Researcher: The target is a G domain-containing protein from Betaproteobacteria.

Target sequence: MPKPKIAFVVGHSNWGKSKTLRALTNGDRYKRRLSIQGVEFLIRRMSNDDLPKSFIRFMESVDPSSTTAIIAALCPNFDDEEAATQSVLNQLRSKGYRLFFWVMEHQYRTNKAMSASDISRLRKFGTVKVISGVAEAASRARDFRKFITDTVLA

Starting minibinder: QNLTPEERARKRRHMLRHDIRGMYDLLELAIIAAWSSGGTRENGAEIRRQRRNIAAKKRELAGV

The two are predicted to dock like this:
Amino acid sequence: MPKPKIAFVVGHSNWGKSKTLRALTNGDRYKRRLSIQGVEFLIRRMSNDDLPKSFIRFMESVDPSSTTAIIAALCPNFDDEEAATQSVLNQLRSKGYRLFFWVMEHQYRTNKAMSASDISRLRKFGTVKVISGVAEAASRARDFRKFITDTVLA
Amino acid sequence: QNLTPEERARKRRHMLRHDIRGMYDLLELAIIAAWSSGGTRENGAEIRRQRRNIAAKKRELAGV
Repeated sequence: MPKPKIAFVVGHSNWGKSKTLRALTNGDRYKRRLSIQGVEFLIRRMSNDDLPKSFIRFMESVDPSSTTAIIAALCPNFDDEEAATQSVLNQLRSKGYRLFFWVMEHQYRTNKAMSASDISRLRKFGTVKVISGVAEAASRARDFRKFITDTVLA
Repeated sequence: QNLTPEERARKRRHMLRHDIRGMYDLLELAIIAAWSSGGTRENGAEIRRQRRNIAAKKRELAGV
């Protein structure tokens, strides 16, 4: 039985999550499945800051025995009650999902940075890789794919 | 608003693309439900309805 896993592209609103995922799928804005090293990942593009109720419902619905590999966008909005982000991450862990966080430290082309507190909270749920976030989307997507091959699938 | 026609079109395309991404996420929930239930007639009808809605939204985007 393959171990269930979720790899998150992490950033705040307008941080570049969607553009990273678009570049990961070679410009295809809507591709739902991506094979990496023979593992088929389901891609969820709308994050918990875009559609919090839909995100919650999706994560409640996934079954680790049938949906064993997921790539998803995540905002570390731990203080937003509507998003229920901590509860969702706890639920995924209790289902047996291993969680991996690829974190853009900075918003692309701005001086905004993700707080050390948010990054520290993610480390409590799983493996965290922090990247600067200043590179273009294609470069970010290559780095994320390498994170998948070297860490998530290791 | 004081947007140029090109700025209005760009904003409209962005909104439509955002909506389509959300619609695909909803479609995935319907597919997961069908897989879990063995693919009932009700599941099939819902998947077809959602695919039609997505196709219509894509046509709307193409016209902007």

Modeller: The structures and binding effects here all come from computation, not from measurement.

Researcher: The first trial is D25N, in the binder's first helix. D25 forms a salt bridge with target R44, lies against R44 and M46, and hydrogen-bonds to the M46 backbone. What happens?

Modeller: The predicted effect is strongly negative, and the variant has no reliable pose. Asparagine keeps the size but drops the charge, which suggests that the pairing with R44 matters.

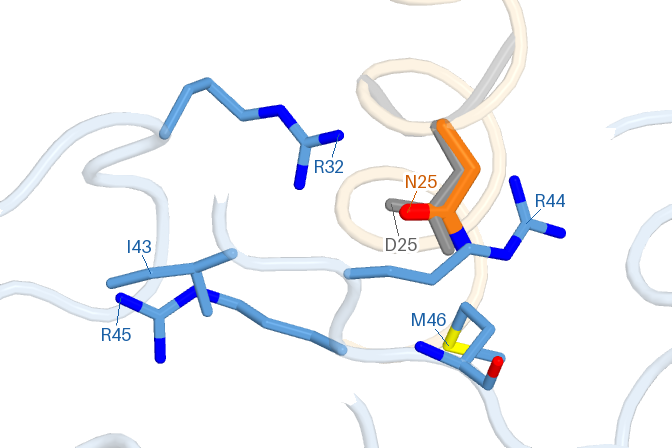
D25N laid onto the starting pose near target R44 and M46, with the old side chain gray, the new one orange and target residues blue. Throughout, dashed lines are the polar contacts of just the one model drawn; a bond that most other predictions lack is treated as absent in the text.

Researcher: On the same helix, binder L29 rests against target R57 and F58. What does L29M do?

Modeller: Its predicted effect is neutral. Methionine touches the same residues, probably because it is a flexible hydrophobic chain of similar size. The starting design remains the reference, the best so far.

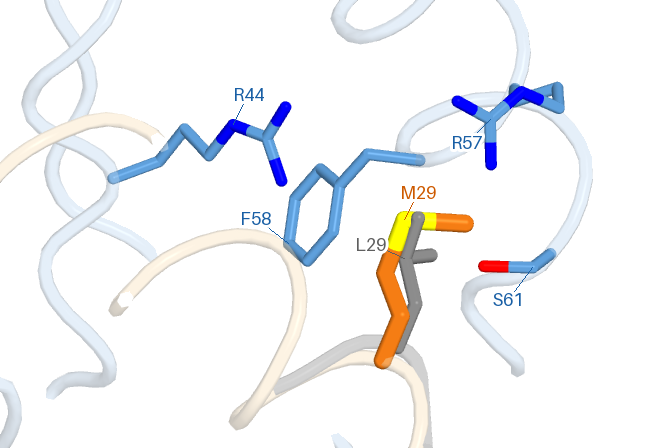
L29M beside target R57, F58 and S61.

Researcher: And D25Q, replacing the aspartate that meets target R44 and M46?

Modeller: The effect is predicted to be strongly negative, with no dependable placement of the binder. A longer neutral amide apparently cannot stand in for the acid either.

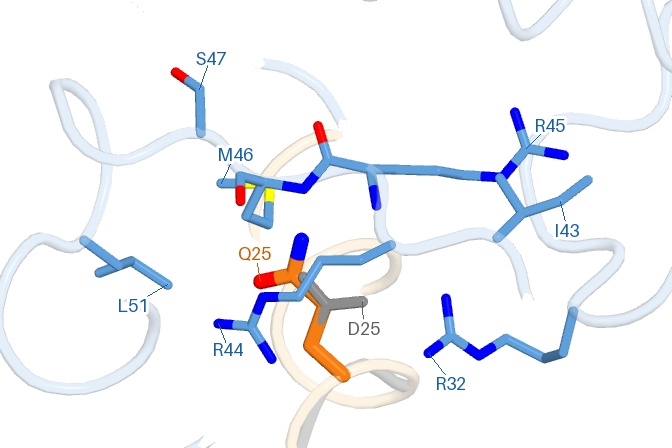
D25Q overlaid on the reference pose near target R44, M46 and L51.

Researcher: What about L29F, where the leucine touches target R57 and F58?

Modeller: It has a large negative predicted effect, and the pose is uncertain. Since methionine is tolerated, the rigid, bulky ring may be what fits poorly.

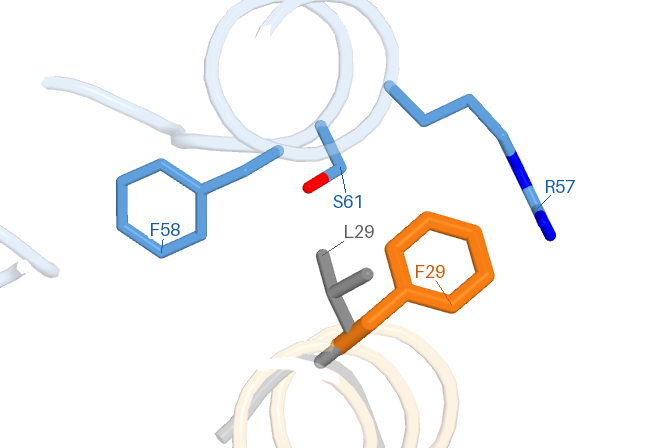
L29F with target R57, F58 and S61.

Researcher: Binder I20, also in the first helix, leans on target Y30. How does I20F fare?

Modeller: The predicted effect is negative. No trustworthy pose emerges, so there is no sign that the new ring stacks usefully with Y30.

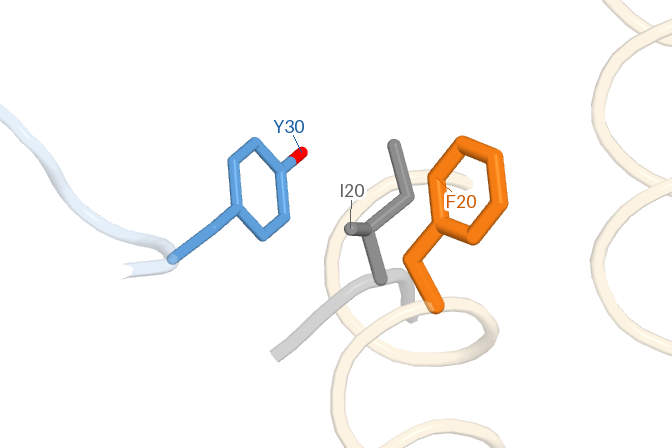
I20F next to target Y30.

Researcher: R21D and G22E come together. Binder R21 lies against target Y30, R45 and M46, near the like-charged R29, while G22 grazes M46 and L51. What follows?

Modeller: The pair is neutral in the predictions and is not carried forward. D21 forms a salt bridge with target R32 and touches M46, while E22 pairs with R57 and hydrogen-bonds to S54. Binder D25 gains target F58 but loses M46, and binder E28 loses its bridge to R32. The gains and losses may cancel.

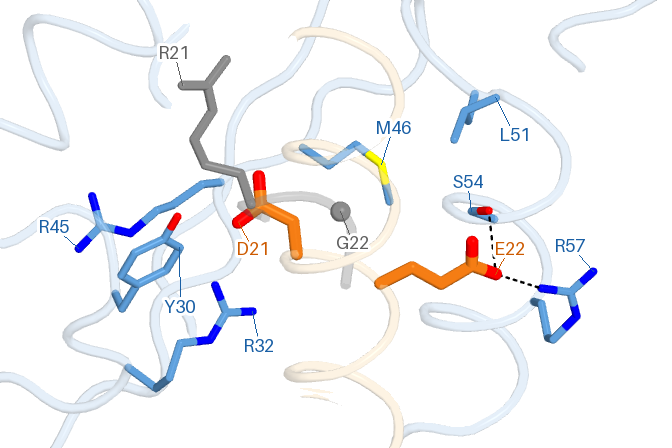
R21D and G22E among target R32, M46, S54 and R57.

Researcher: What if I20R replaces the isoleucine resting on target Y30?

Modeller: That is negative in the predictions, and the binder cannot be placed reliably. Both replacements are larger than isoleucine, so a compact side chain may suit this pose.

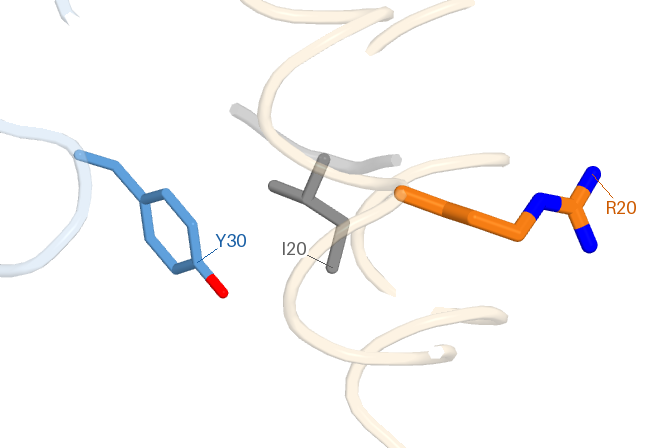
I20R laid onto the reference pose beside target Y30.

Researcher: One helical turn along, binder Y24 sits against target Y30 and R32. What does Y24E give?

Modeller: A positive predicted effect, making this the reference. E24 forms a salt bridge with R32, and the pose shifts. Binder H18, D25 and L26 gain contact with target L51, F58 and R57, respectively. Binder I20 leaves Y30, and binder R17 moves away from the like-charged target R29. The benefit could come from the bridge or from the repositioning.

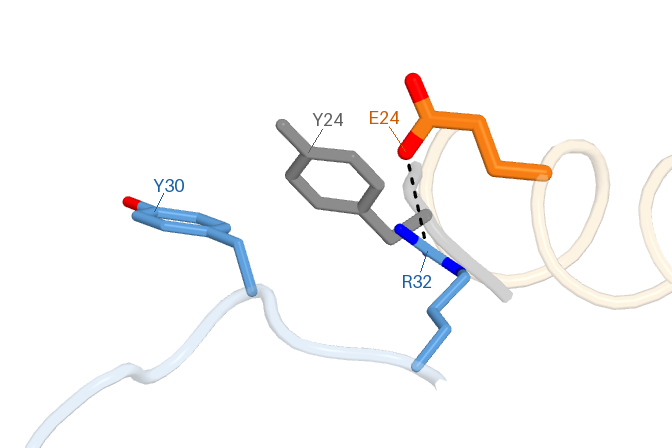
Y24E with target Y30 and R32.

Researcher: In that reference, binder H18 contacts target M46 and L51. How about H18L?

Modeller: The predicted effect is strongly positive, and the reference now carries H18L with Y24E. Leucine nestles against M46, D50 and L51, although binder I32 loses touch with target R33. A nonpolar side chain probably suits the methionine and leucine there better than polar histidine does.

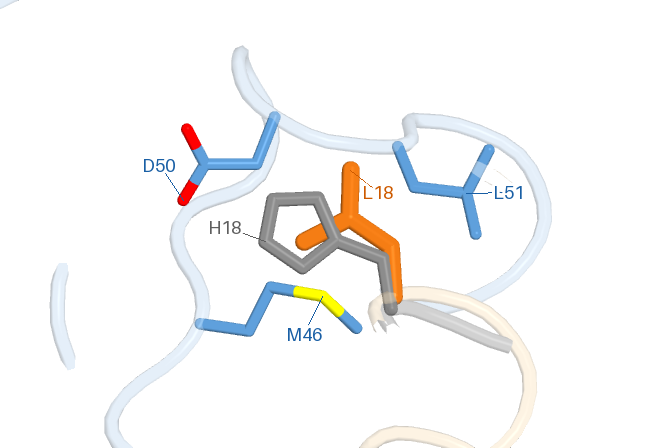
H18L beside target M46, D50 and L51.

Researcher: Binder R21 now only brushes target R32 and R45. What happens with R21Y?

Modeller: The prediction shows a large negative effect. The binder adopts a different pose, with Y21 against target R57. The ring may favor a poorer arrangement, though the arginine's faint contacts do not explain the drop.

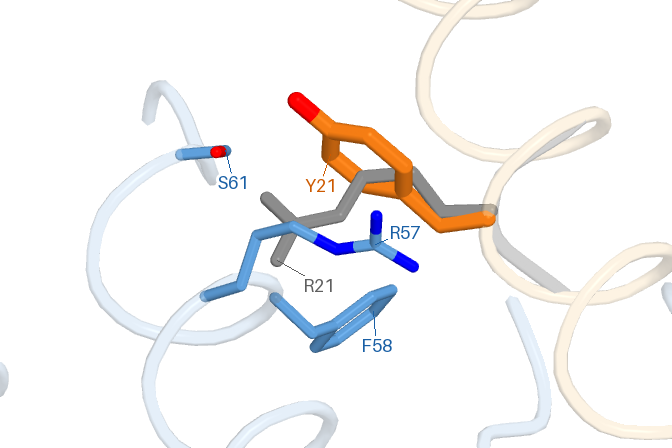
R21Y near target R57, F58 and S61, with the old binder laid onto the new pose.

Researcher: Binder L29 is now surrounded by target F58, S61, V62 and T67. What does L29F do in this setting?

Modeller: Its predicted effect is again strongly negative, leaving no credible pose. This pocket seems too tight for an aromatic ring.

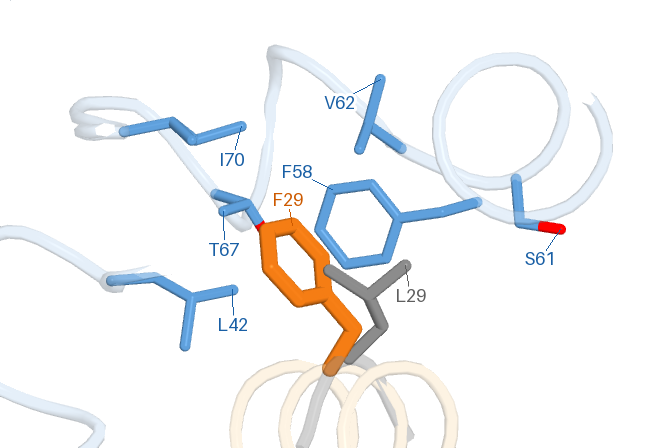
L29F overlaid on the reference pose among target F58, S61, V62 and T67.

Researcher: Farther along the first helix, binder A33 makes only glancing contact with target S66. And A33N?

Modeller: The effect is predicted to be negative, even though N33 hydrogen-bonds to S66. The contacts do not explain this, but an exposed hydrogen bond often gains little over one made with water.

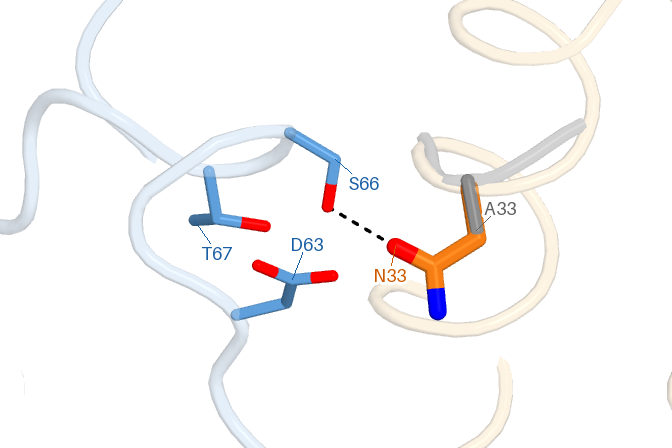
A33N near target D63, S66 and T67.

Researcher: The next trial combines D19E and W35E. Binder D19 just skims target L51, and W35 has no consistent partner. What is the result?

Modeller: Together they have a positive predicted effect, and both join the reference. E19 still hardly reaches L51. E35 forms a salt bridge with target R33, despite the like-charged target E40 nearby, and binder I32 regains contact with R33. The bridge is a plausible cause, but neither mutation is tested alone.

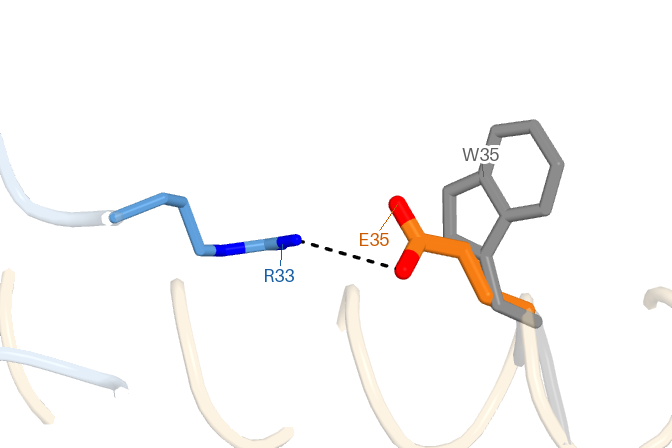
W35E beside target R33.

Researcher: E24K reverses the charge of the binder glutamate paired with target R32. How does it compare?

Modeller: The predicted effect is neutral, so E24 stays. Lysine scarcely contacts R32, implying that the bridge is dispensable here. The earlier Y24E gain may therefore owe more to removing tyrosine and shifting the pose.

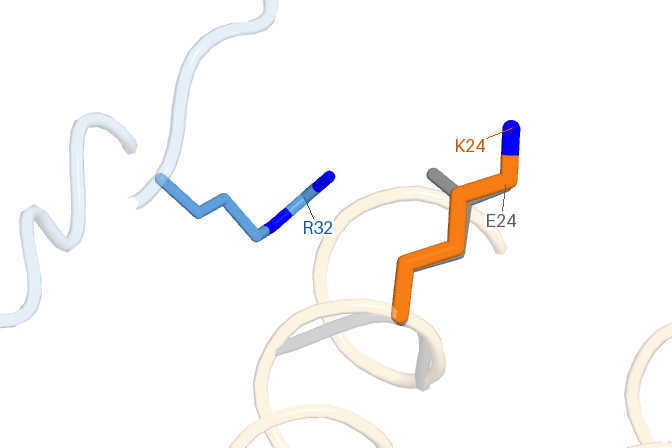
E24K next to target R32.

Researcher: What about D25N with R49A? Binder D25 now forms salt bridges with target R32 and R44 and lies against F58. R49, in the binder's second helix, has no lasting target contact.

Modeller: The pair is strongly negative in the predictions, with no reliable pose. D25N is the likelier cause, given its earlier effect alone, though a contribution from R49A cannot be excluded.

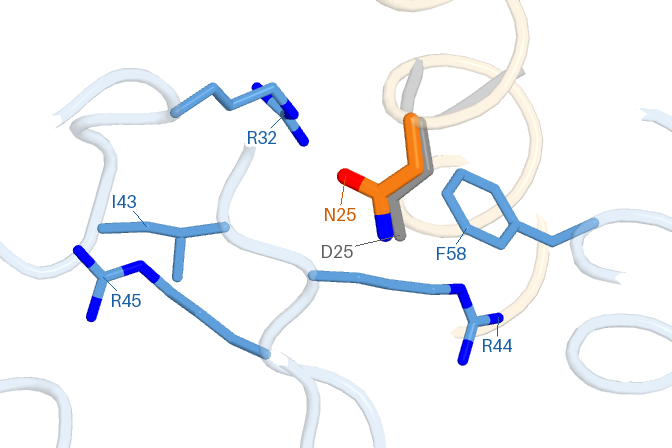
D25N laid onto the reference pose near target R32, R44 and F58.

Researcher: Binder I32 tucks against target R33, L42, S66 and T67. What does I32D do?

Modeller: It brings a large negative predicted effect, and the binder's position becomes uncertain. Even with R33 close by, aspartate probably sacrifices hydrophobic packing and partly buries a charge beside L42.

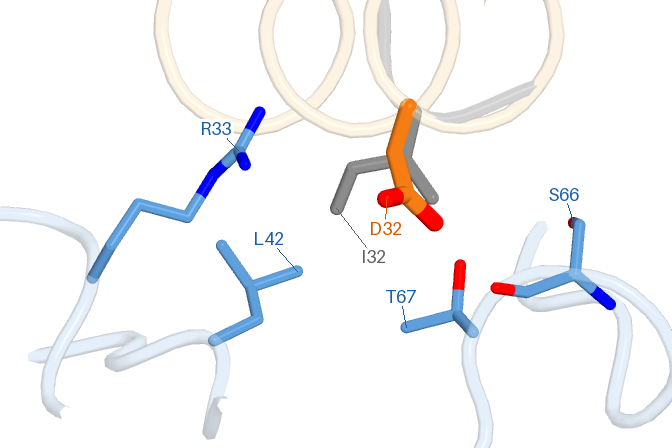
I32D overlaid on the reference pose among target R33, L42, S66 and T67.

Researcher: Which design is best overall?

Modeller: The one carrying H18L, D19E, Y24E and W35E. Their combined predicted effect is strongly positive relative to the start, and the interface is modelled with confidence.

Final sequence: QNLTPEERARKRRHMLRLEIRGMEDLLELAIIAAESSGGTRENGAEIRRQRRNIAAKKRELAGV

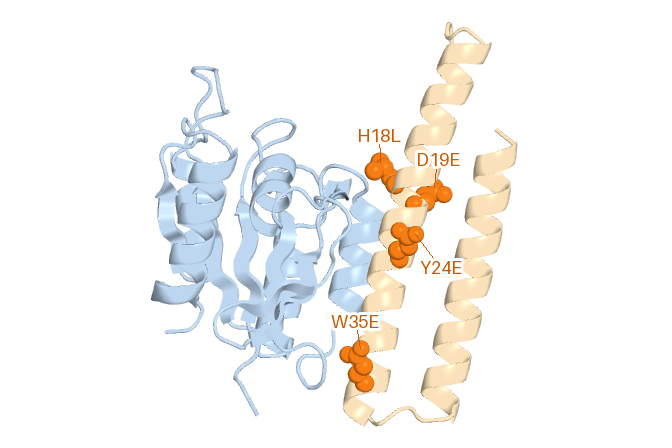
The final complex, with the target pale blue, the binder pale orange and side chains that differ from the start as orange spheres.

Researcher: So what does this target want from a binder?

Modeller: The predictions favor a helix that combines aliphatic side chains with acids facing the target's arginines. Binder position 25 calls for aspartate, paired with target R32 and R44. Leucine suits position 18, against target M46, and position 29, among target L42, F58, S61, V62 and T67. Methionine is tolerated at 29 in the starting design. Binder I32 extends the packing over target L42, and L26, never varied, rests on target R57 and F58.

Binder E28 and E35 pair with target R33, though their individual contributions are untested. Position 24 accepts glutamate or lysine, so its charge seems secondary.

The predictions disfavor neutral amides at 25, phenylalanine at 29, tyrosine at 21, aspartate at 32, asparagine at 33 and, in the starting pose, phenylalanine or arginine at 20. Above all, they favor keeping the charge at 25 and snug nonpolar side chains at 18, 29 and 32.